The binder covers a largely helical patch on a thioredoxin domain-containing protein from Rhodocyclales, where nonpolar side chains lie among histidines and charged residues. The binder itself is a minibinder of 72 residues.

Target sequence: MSLRPNVSNAEESPLSEEFLVICLCAEWCGICRDYRAGFDGLASQFPDTRFCWVDIEDQADDLGEVDVENFPTMLIRRHQLVLFFGAILPHQSHLRMLIEAFREQTPAESLAYANSNPERRGWQENQELCRLGMIK

Starting binder sequence: SVEERFERVFEGATEEQRELIRDIVALAERRKAGEISAVEMVELIQDLMMHLGELGPEAYDVLVEYIDSLLQ

Structure prediction before any mutation:
């Protein structure tokens, strides 16, 4: 564990966006439209987490060759670590449980998790997954 | 109570859905016992929940709330 020797006198530094949760959806998908309100409502429960709704057709350039086959698809990052990329059931309580589980990890645990199998390691090497949502 | 609402979901489920719900509860118990991490539990639960099919309008929320109560 690296510690910064000159951490400012505020050990309780204001939390910036530690976690990013991106829902990848399409306007033409009825399930997505029905899910949006729950997704937005969940954001108020996690003020240290940024929630982004991404329409895959509107942001096709940012997605590059990332293939989204099912909706909703969720991308969850802790800073630059991709912790989750995949389809989820369209229920806000399920997403809440998933976010809380990742928030329970320490940064070291998140790092180990992100590298724990070939699929997750591949996510870390995917520039589109690591950069998506940085604009907003 | 969350237990009463869970019981209604469980009793309204098919036998196949009840088996999946029991497996979901067992994952929460393994988490409480320290045998798996919270993330491992949630990922395995997602796999099982994808096979549950329809349970009624609020059943997934009830199941998740029940799981939360077990992990206290």
């Amino acid at each position: 564990m690296s510690l910064r020797p000159n951490v400012s006198n505020a050990e309780e530094s204001p939390l910036s966006e530690e976690f990013l949760v991106i829902c990848l959806c399409a306007e033409w998908c009825g399930i997505c439209r029905d899910y949006r309100a729950g997704f937005d409502g969940l954001a108020s429960q996690f003020p240290d987490t940024r929630f982004c709704w991404v329409d895959i057709e509107d942001q096709a350039d940012d997605l590059g060759e990332v293939d989204v086959e099912n909706f909703p698809t969720m991308l969850i990052r802790r800073h630059q670590l991709v912790l989750f990329f995949g389809a989820i059931l369209p229920h806000q309580s399920h997403l809440r449980m998933l976010i809380e589980a990742f928030r329970e990890q320490t940064p070291a645990e998140s790092l180990a998790y992100a590298n724990s199998n070939p699929e997750r390691r591949g996510w870390q090497e995917n520039q589109e997954l690591c950069r998506l949502g940085m604009i907003k | 109570s969350v237990e009463e609402r869970f019981e209604r979901v469980f009793e309204g489920a098919t036998e196949e859905q009840r088996e999946l719900i029991r497996d979901i509860v067992a994952l929460a118990e393994r988490r409480k016992a320290g045998e798996i991490s919270a993330v491992e539990m949630v990922e395995l639960i997602q796999d099982l929940m994808m096979h549950l099919g329809e349970l009624g309008p609020e059943a997934y929320d009830v199941l998740v709330e029940y799981i939360d109560s077990l992990l206290q």

Every structure and every effect described here is computed rather than measured. Each trial makes two changes to the reference, the best design so far, which at first is the starting binder. Changes are always in the binder, and all residues numbered 84 or higher belong to the target.

Trial 1. Binder R31, in helix 2, forms a salt bridge with target E104, and V42, in helix 3, rests against M97, L98 and A101. What do R31Y and V42Y do?

Result: They are predicted to impair binding greatly. Y31 hydrogen-bonds to E104, Y42 keeps only M97, and the M50 contact with L89 and the D61 bond to S93 disappear. A ring at 42 may be too bulky, though the lost salt bridge could also matter.

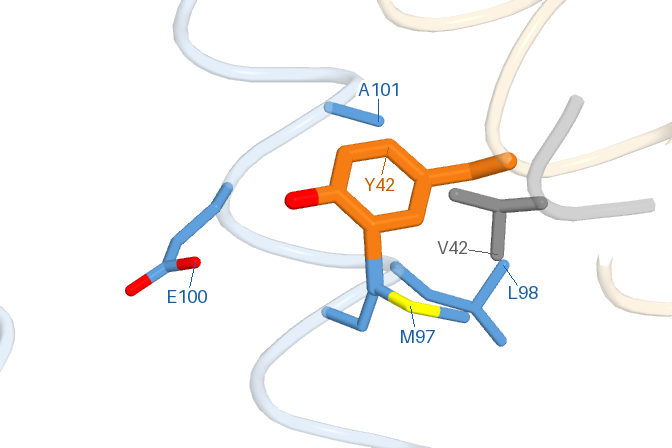
V42Y beside target M97, L98, E100 and A101, with the old side chain gray, the new one orange and target residues blue. These views use one predicted model apiece and draw its polar contacts as dashes; the text follows the consensus of the predictions, so the two can differ.

Trial 2. V39 in helix 3 nestles among target A101, F102, Q105 and Y113, while V64 in helix 4 meets S93 and M97. How do V39F and V64W fare?

Result: The pair is predicted to be strongly deleterious. The binder cannot be placed reliably, so there are no new contacts to read. One or both sites may lack room for an aromatic ring.

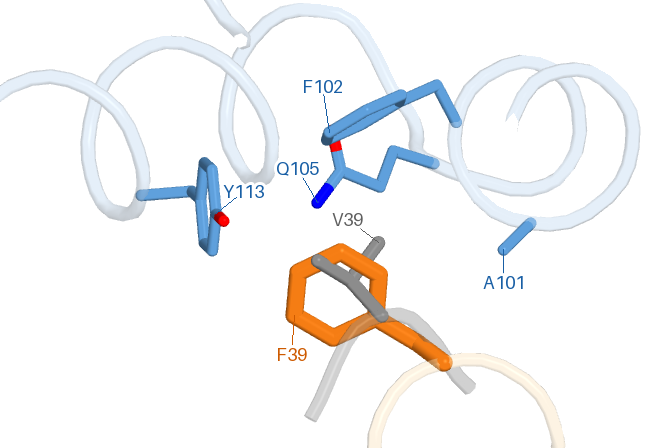
V39F with target A101, F102, Q105 and Y113.

Trial 3. In helix 3, E43 hydrogen-bonds to target Y113 and pairs with R120. Q46 lies against I88 and hydrogen-bonds to H94 and the A87 backbone. What follows from E43K and Q46I?

Result: Binding is predicted to be impaired. K43 keeps the Y113 bond and reaches F84, but brings a positive charge near R120. I46 touches I88 and L98 without hydrogen bonds. Charge repulsion and the fit of isoleucine are both plausible causes.

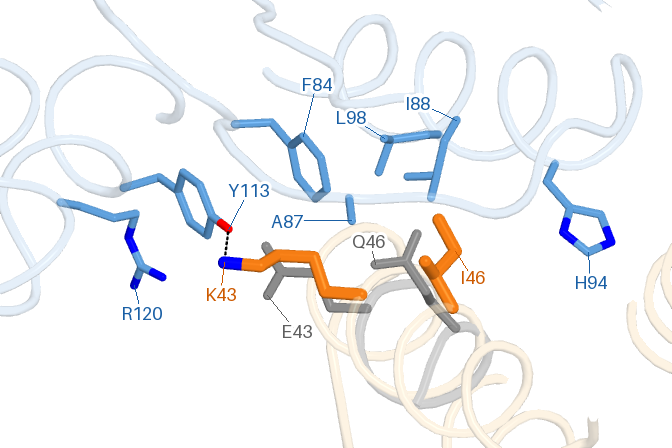
Q46I and E43K among target F84, I88, H94, L98, Y113 and R120.

Trial 4. M50 in helix 3 leans on target L89, and V64 on S93 and M97. What happens with M50F and V64D?

Result: These changes are predicted to be deleterious. F50 touches both I88 and L89, while D64 keeps S93 but loses M97. A carboxylate is probably a poor neighbour for that nonpolar methionine, although the trial does not separate the two changes.

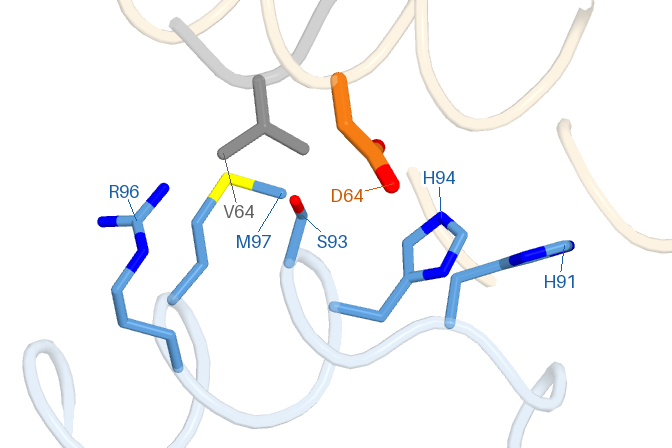
V64D near target S93, H94, R96 and M97.

Trial 5. V42 contacts target M97, L98 and A101, and Q46 engages A87, I88 and H94. Where do V42I and Q46V lead?

Result: A large loss of binding is predicted. I42 no longer reaches A101, and V46 touches only H94, with no hydrogen bonds. Position 42 may be sensitive to even one extra carbon, or valine may be too short at 46.

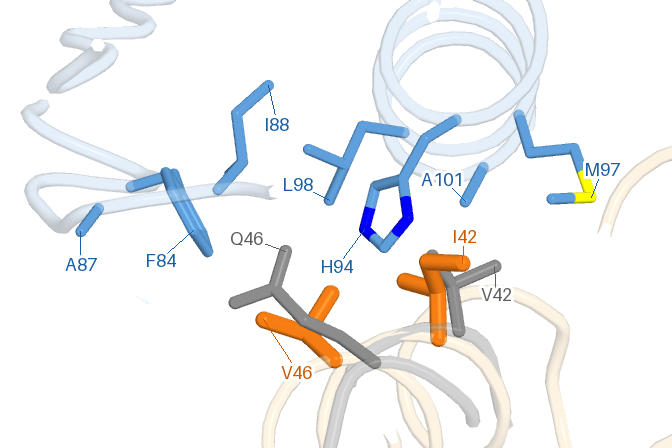
Q46V and V42I with target A87, I88, H94, M97, L98 and A101.

Trial 6. M50 sits against target L89, and Y60, in helix 4, against H91. What is the effect of M50V and Y60Q?

Result: The pair is predicted to improve binding, and this design becomes the reference. V50 has no stable contact, but Q60 both touches H91 and hydrogen-bonds to it. Along helix 4, D61 switches its bond from S93 to H91, V64 moves from M97 to H94, and D68 meets M97 and escapes the like charge of E100. The gain may come from this resettling of the helix.

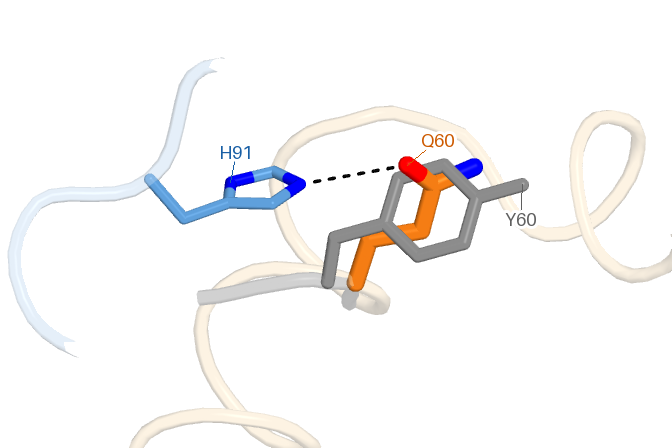
Y60Q beside target H91, with the old binder laid onto the new pose.

Trial 7. Q60 and its helix 4 neighbour D61 now both touch and hydrogen-bond to target H91. How does the design respond to Q60F and D61I?

Result: Predicted binding is severely impaired. F60 turns to L89, I61 stays against H91, and D68 loses M97. Neither new side chain can hydrogen-bond, and two nonpolar groups may suit this polar spot poorly.

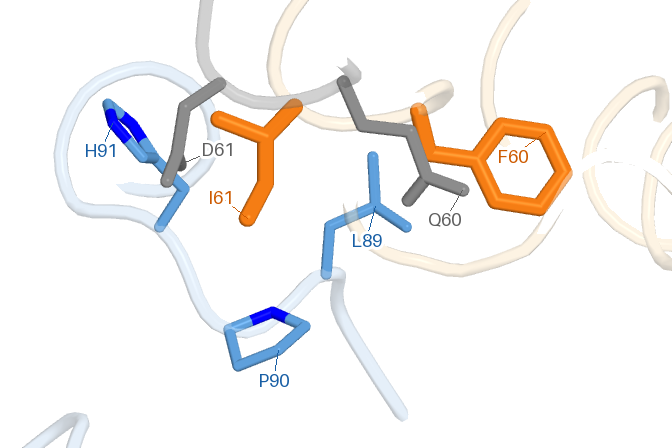
Q60F and D61I with target L89, P90 and H91.

Trial 8. M41 in helix 3 only grazes target M97. Q46 lies against I88, L89 and H94, bonding to H94 and the backbone of A87 and L89. What comes of M41I and Q46M?

Result: Together they are predicted to be highly deleterious. I41 makes no lasting contact, M46 reaches F84, I88 and L98, and binder M49 gains H94. Methionine's new contacts apparently fail to replace those of glutamine, though the change at 41 might also disturb the binder's own packing.

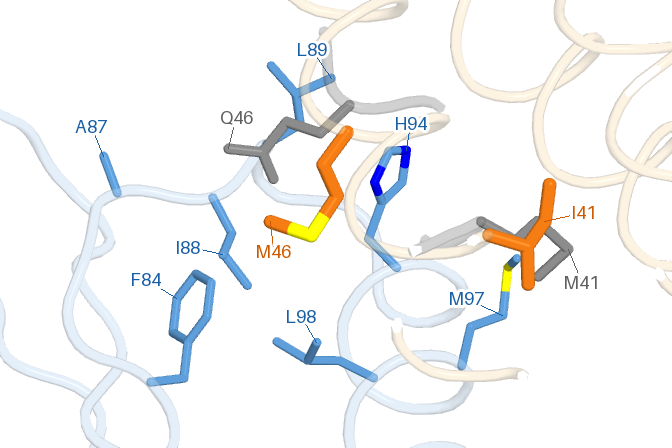
Q46M and M41I among target F84, I88, H94, M97 and L98.

Trial 9. In the reference, V42 rests on target M97 and L98, and D61 bonds to H91. What about V42Q and D61H?

Result: This combination is predicted to impair binding sharply. No trustworthy arrangement of the complex emerges, so contacts cannot explain it. One possibility is that a polar amide is costly to bury against methionine and leucine.

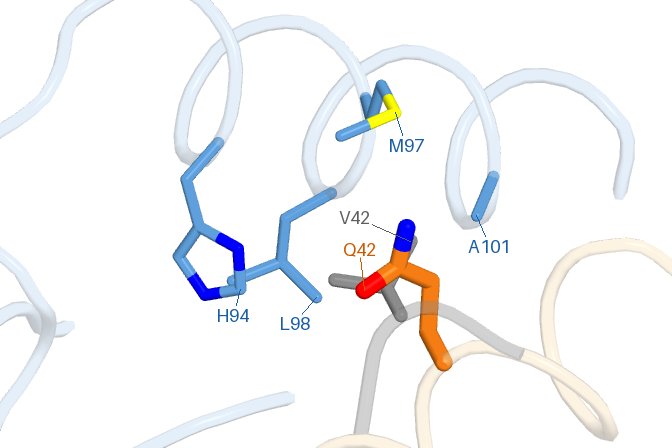
V42Q with target H94, M97, L98 and A101.

Trial 10. With V42 on target M97 and L98, and Q60 bonded to H91, what do V42H and Q60T bring?

Result: The predicted effect is strongly deleterious, and the binder's position is uncertain. Tyrosine, isoleucine, glutamine and histidine at 42 have all accompanied large losses. That suggests a site sized for valine, although each comes with a second change.

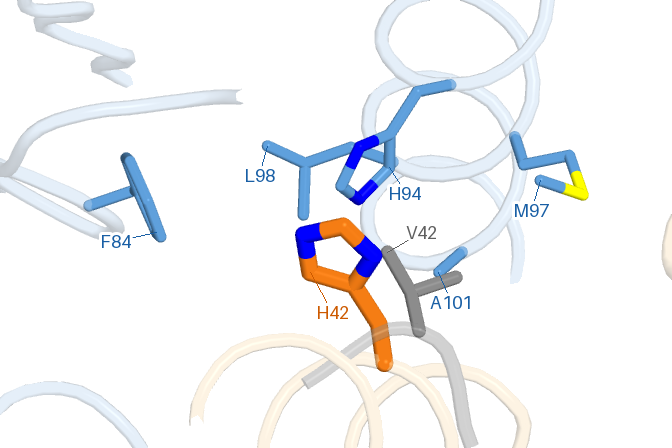
V42H with target F84, H94, M97, L98 and A101.

Trial 11. Q46 bonds to target H94 and the backbone of A87 and L89, while Q72, at the binder's tail, just brushes R96. How do Q46Y and Q72Y turn out?

Result: They are predicted to impair binding markedly. Y46 lies against A87, I88, L89 and H94 without hydrogen bonds, and Y72 meets E100. The ring at 46 may cover backbone polar groups while offering them no partner.

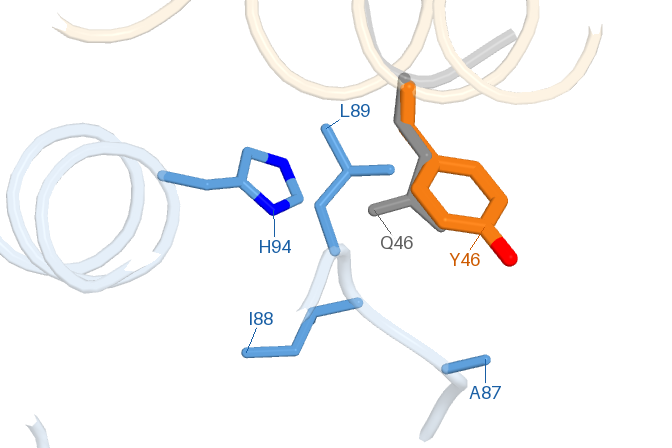
Q46Y with target A87, I88, L89 and H94.

Trial 12. E65 in helix 4 makes only glancing contact with target S93, as Q72 does with R96. What should we expect of E65W and Q72S?

Result: A strongly deleterious effect is predicted. W65 still only skims S93, and S72 has no persistent partner. The contacts do not account for a loss this large.

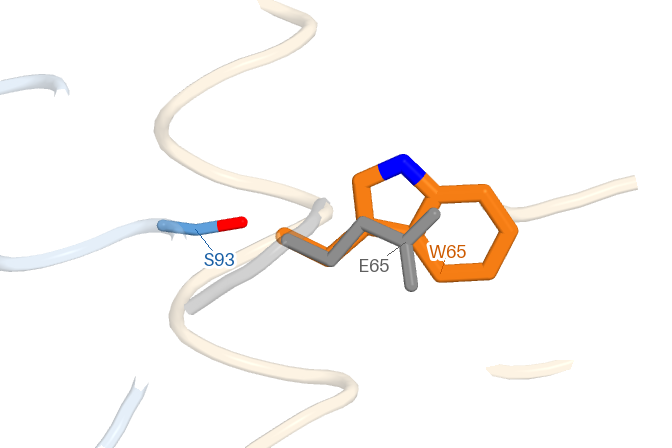
E65W beside target S93.

Trial 13. A38 in helix 3 sits against target A101, and D61 touches and bonds to H91. What happens with A38E and D61H?

Result: Binding is predicted to suffer greatly, with no dependable placement of the binder. Glutamate at 38 might crowd A101 or be repelled by nearby E100 and E104. However, D61H also appears in trial 9, which ends the same way, so it could be responsible.

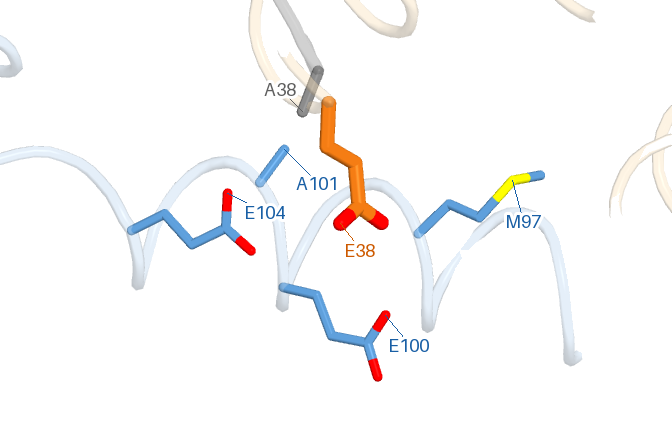
A38E with target M97, E100, A101 and E104.

Trial 14. Q46 holds its hydrogen bonds to target A87, L89 and H94, and E65 lightly brushes S93. What do Q46L and E65S do?

Result: The changes are predicted to be beneficial, and both enter the reference. L46 rests on H94, while S65 has no regular contact. V39 gains Q105, V42 regains A101 and M49 shifts from L89 to H94, although Q60 and D61 lose their bonds to H91. Glutamine's hydrogen bonds therefore look dispensable. Leucine's shape may let helix 3 settle in a way that isoleucine, valine, methionine and tyrosine do not, but E65S may share the credit.

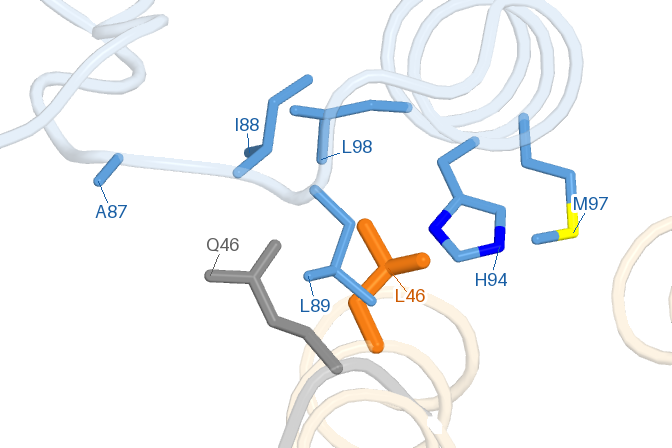
Q46L with target A87, I88, L89, H94, M97 and L98.

Trial 15. R31 still pairs with target E104, and A38 touches A101. Where do R31P and A38Q take the design?

Result: They are predicted to be severely deleterious. P31 loses touch with the target, and Q38 leaves A101 to hydrogen-bond with E104. L46 gains L98, but D68 loses its salt bridge to R96. Proline may distort helix 2, and the new bond probably cannot make up for the lost charge pairs.

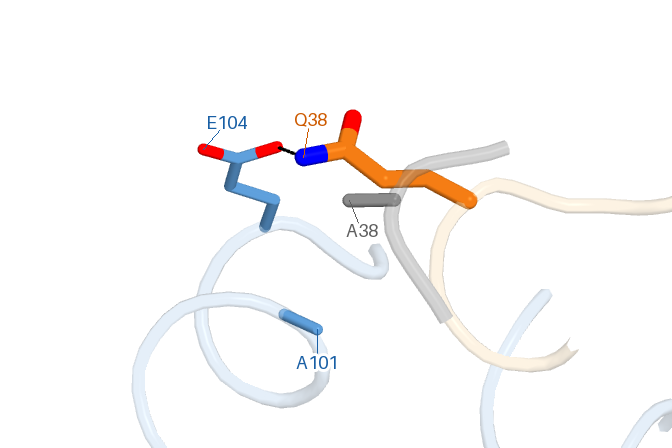
A38Q with target A101 and E104.

Trial 16. E43 bonds to target Y113 and pairs with R120, whereas G53, further along helix 3, has no consistent contact. How do E43L and G53E fare?

Result: Binding is predicted to improve, and both changes are carried forward in the reference. L43 gives up the polar partners to lie against F84, and E53 reaches L89. Added nonpolar contact may outweigh the lost salt bridge, and replacing glycine may also steady the helix.

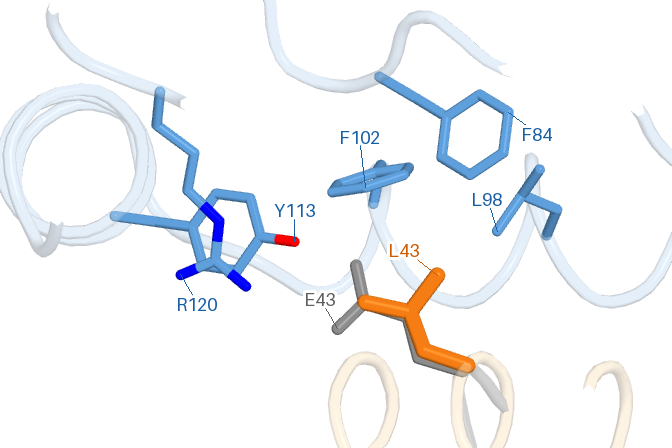
E43L with target F84, L98, F102, Y113 and R120.

Trial 17. In this reference, D61 hydrogen-bonds to target S93, and D68, also in helix 4, pairs with R96. What follows from D61N and D68T?

Result: The pair is predicted to be about neutral, so the reference stands. N61 preserves the S93 bond, while T68 makes no stable contact. This suggests that an amide can serve at 61 and that the R96 salt bridge is not essential.

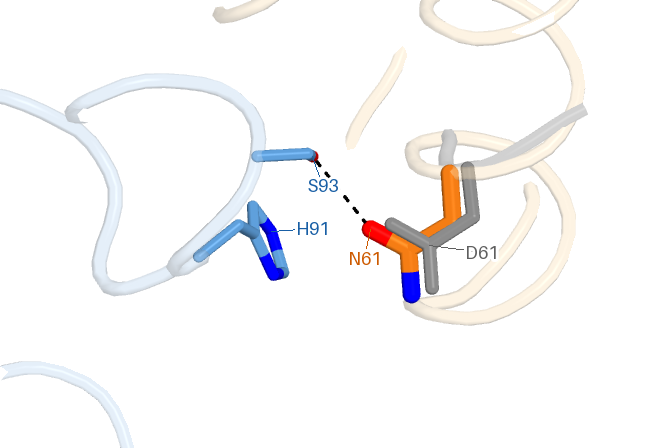
D61N with target H91 and S93.

Trial 18. V50 now touches target L89, and D68 retains its salt bridge to R96. What is the effect of V50F and D68E?

Result: Predicted binding is essentially unchanged, and neither change is kept. F50 spreads over A87, I88 and L89, and L46 gains L98. E68 still pairs with R96 but approaches the like charge of E100. Extra packing and repulsion may cancel, or neither may matter much. The tolerance of F50 here hints that V64D is the costlier change in trial 4.

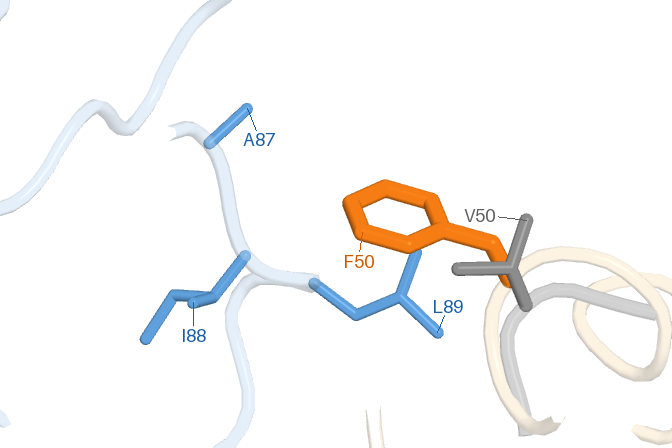
V50F with target A87, I88 and L89.

The best design overall is the one from trial 16, which carries E43L, Q46L, M50V, G53E, Y60Q and E65S. It is predicted to bind far better than the starting binder, and its interface is modelled with confidence.

Final binder sequence: SVEERFERVFEGATEEQRELIRDIVALAERRKAGEISAVEMVLLILDLMVHLEELGPEAQDVLVSYIDSLLQ

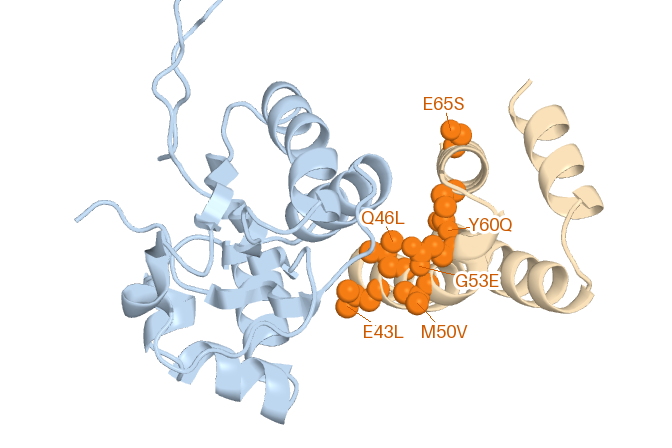
The whole final complex, with the target pale blue, the binder pale orange and side chains that differ from the start as orange spheres.

What, then, does this target want? Because the changes come in pairs, preferences at single positions remain inferences. The predictions favor a mostly nonpolar face on binder helix 3, with small side chains at one end: A38, V39 and V42 cluster around target A101, with V39 also reaching F102, Q105 and Y113, and V42 reaching M97 and L98. They favor leucine at 43 against F84 and at 46 against H94, supported by M49, while V50 and E53 cover L89.

On helix 4, the predictions favor polar side chains at 60 and 61, with Q60 touching H91 and bonding to H94, and aspartate or asparagine at 61 bonding to S93. Nonpolar V64 lies against M97. Binder R31 keeps its salt bridge to E104 in every improved design, whereas those to target R120 and R96 appear expendable.

The predictions argue against enlarging positions 38, 39 and 42, placing charge or a large ring at 64, making both 60 and 61 nonpolar, and using histidine at 61, proline at 31 or lysine near target R120. At 46, being nonpolar does not seem to be enough: of the replacements tried, only leucine appears in a design with better predicted binding.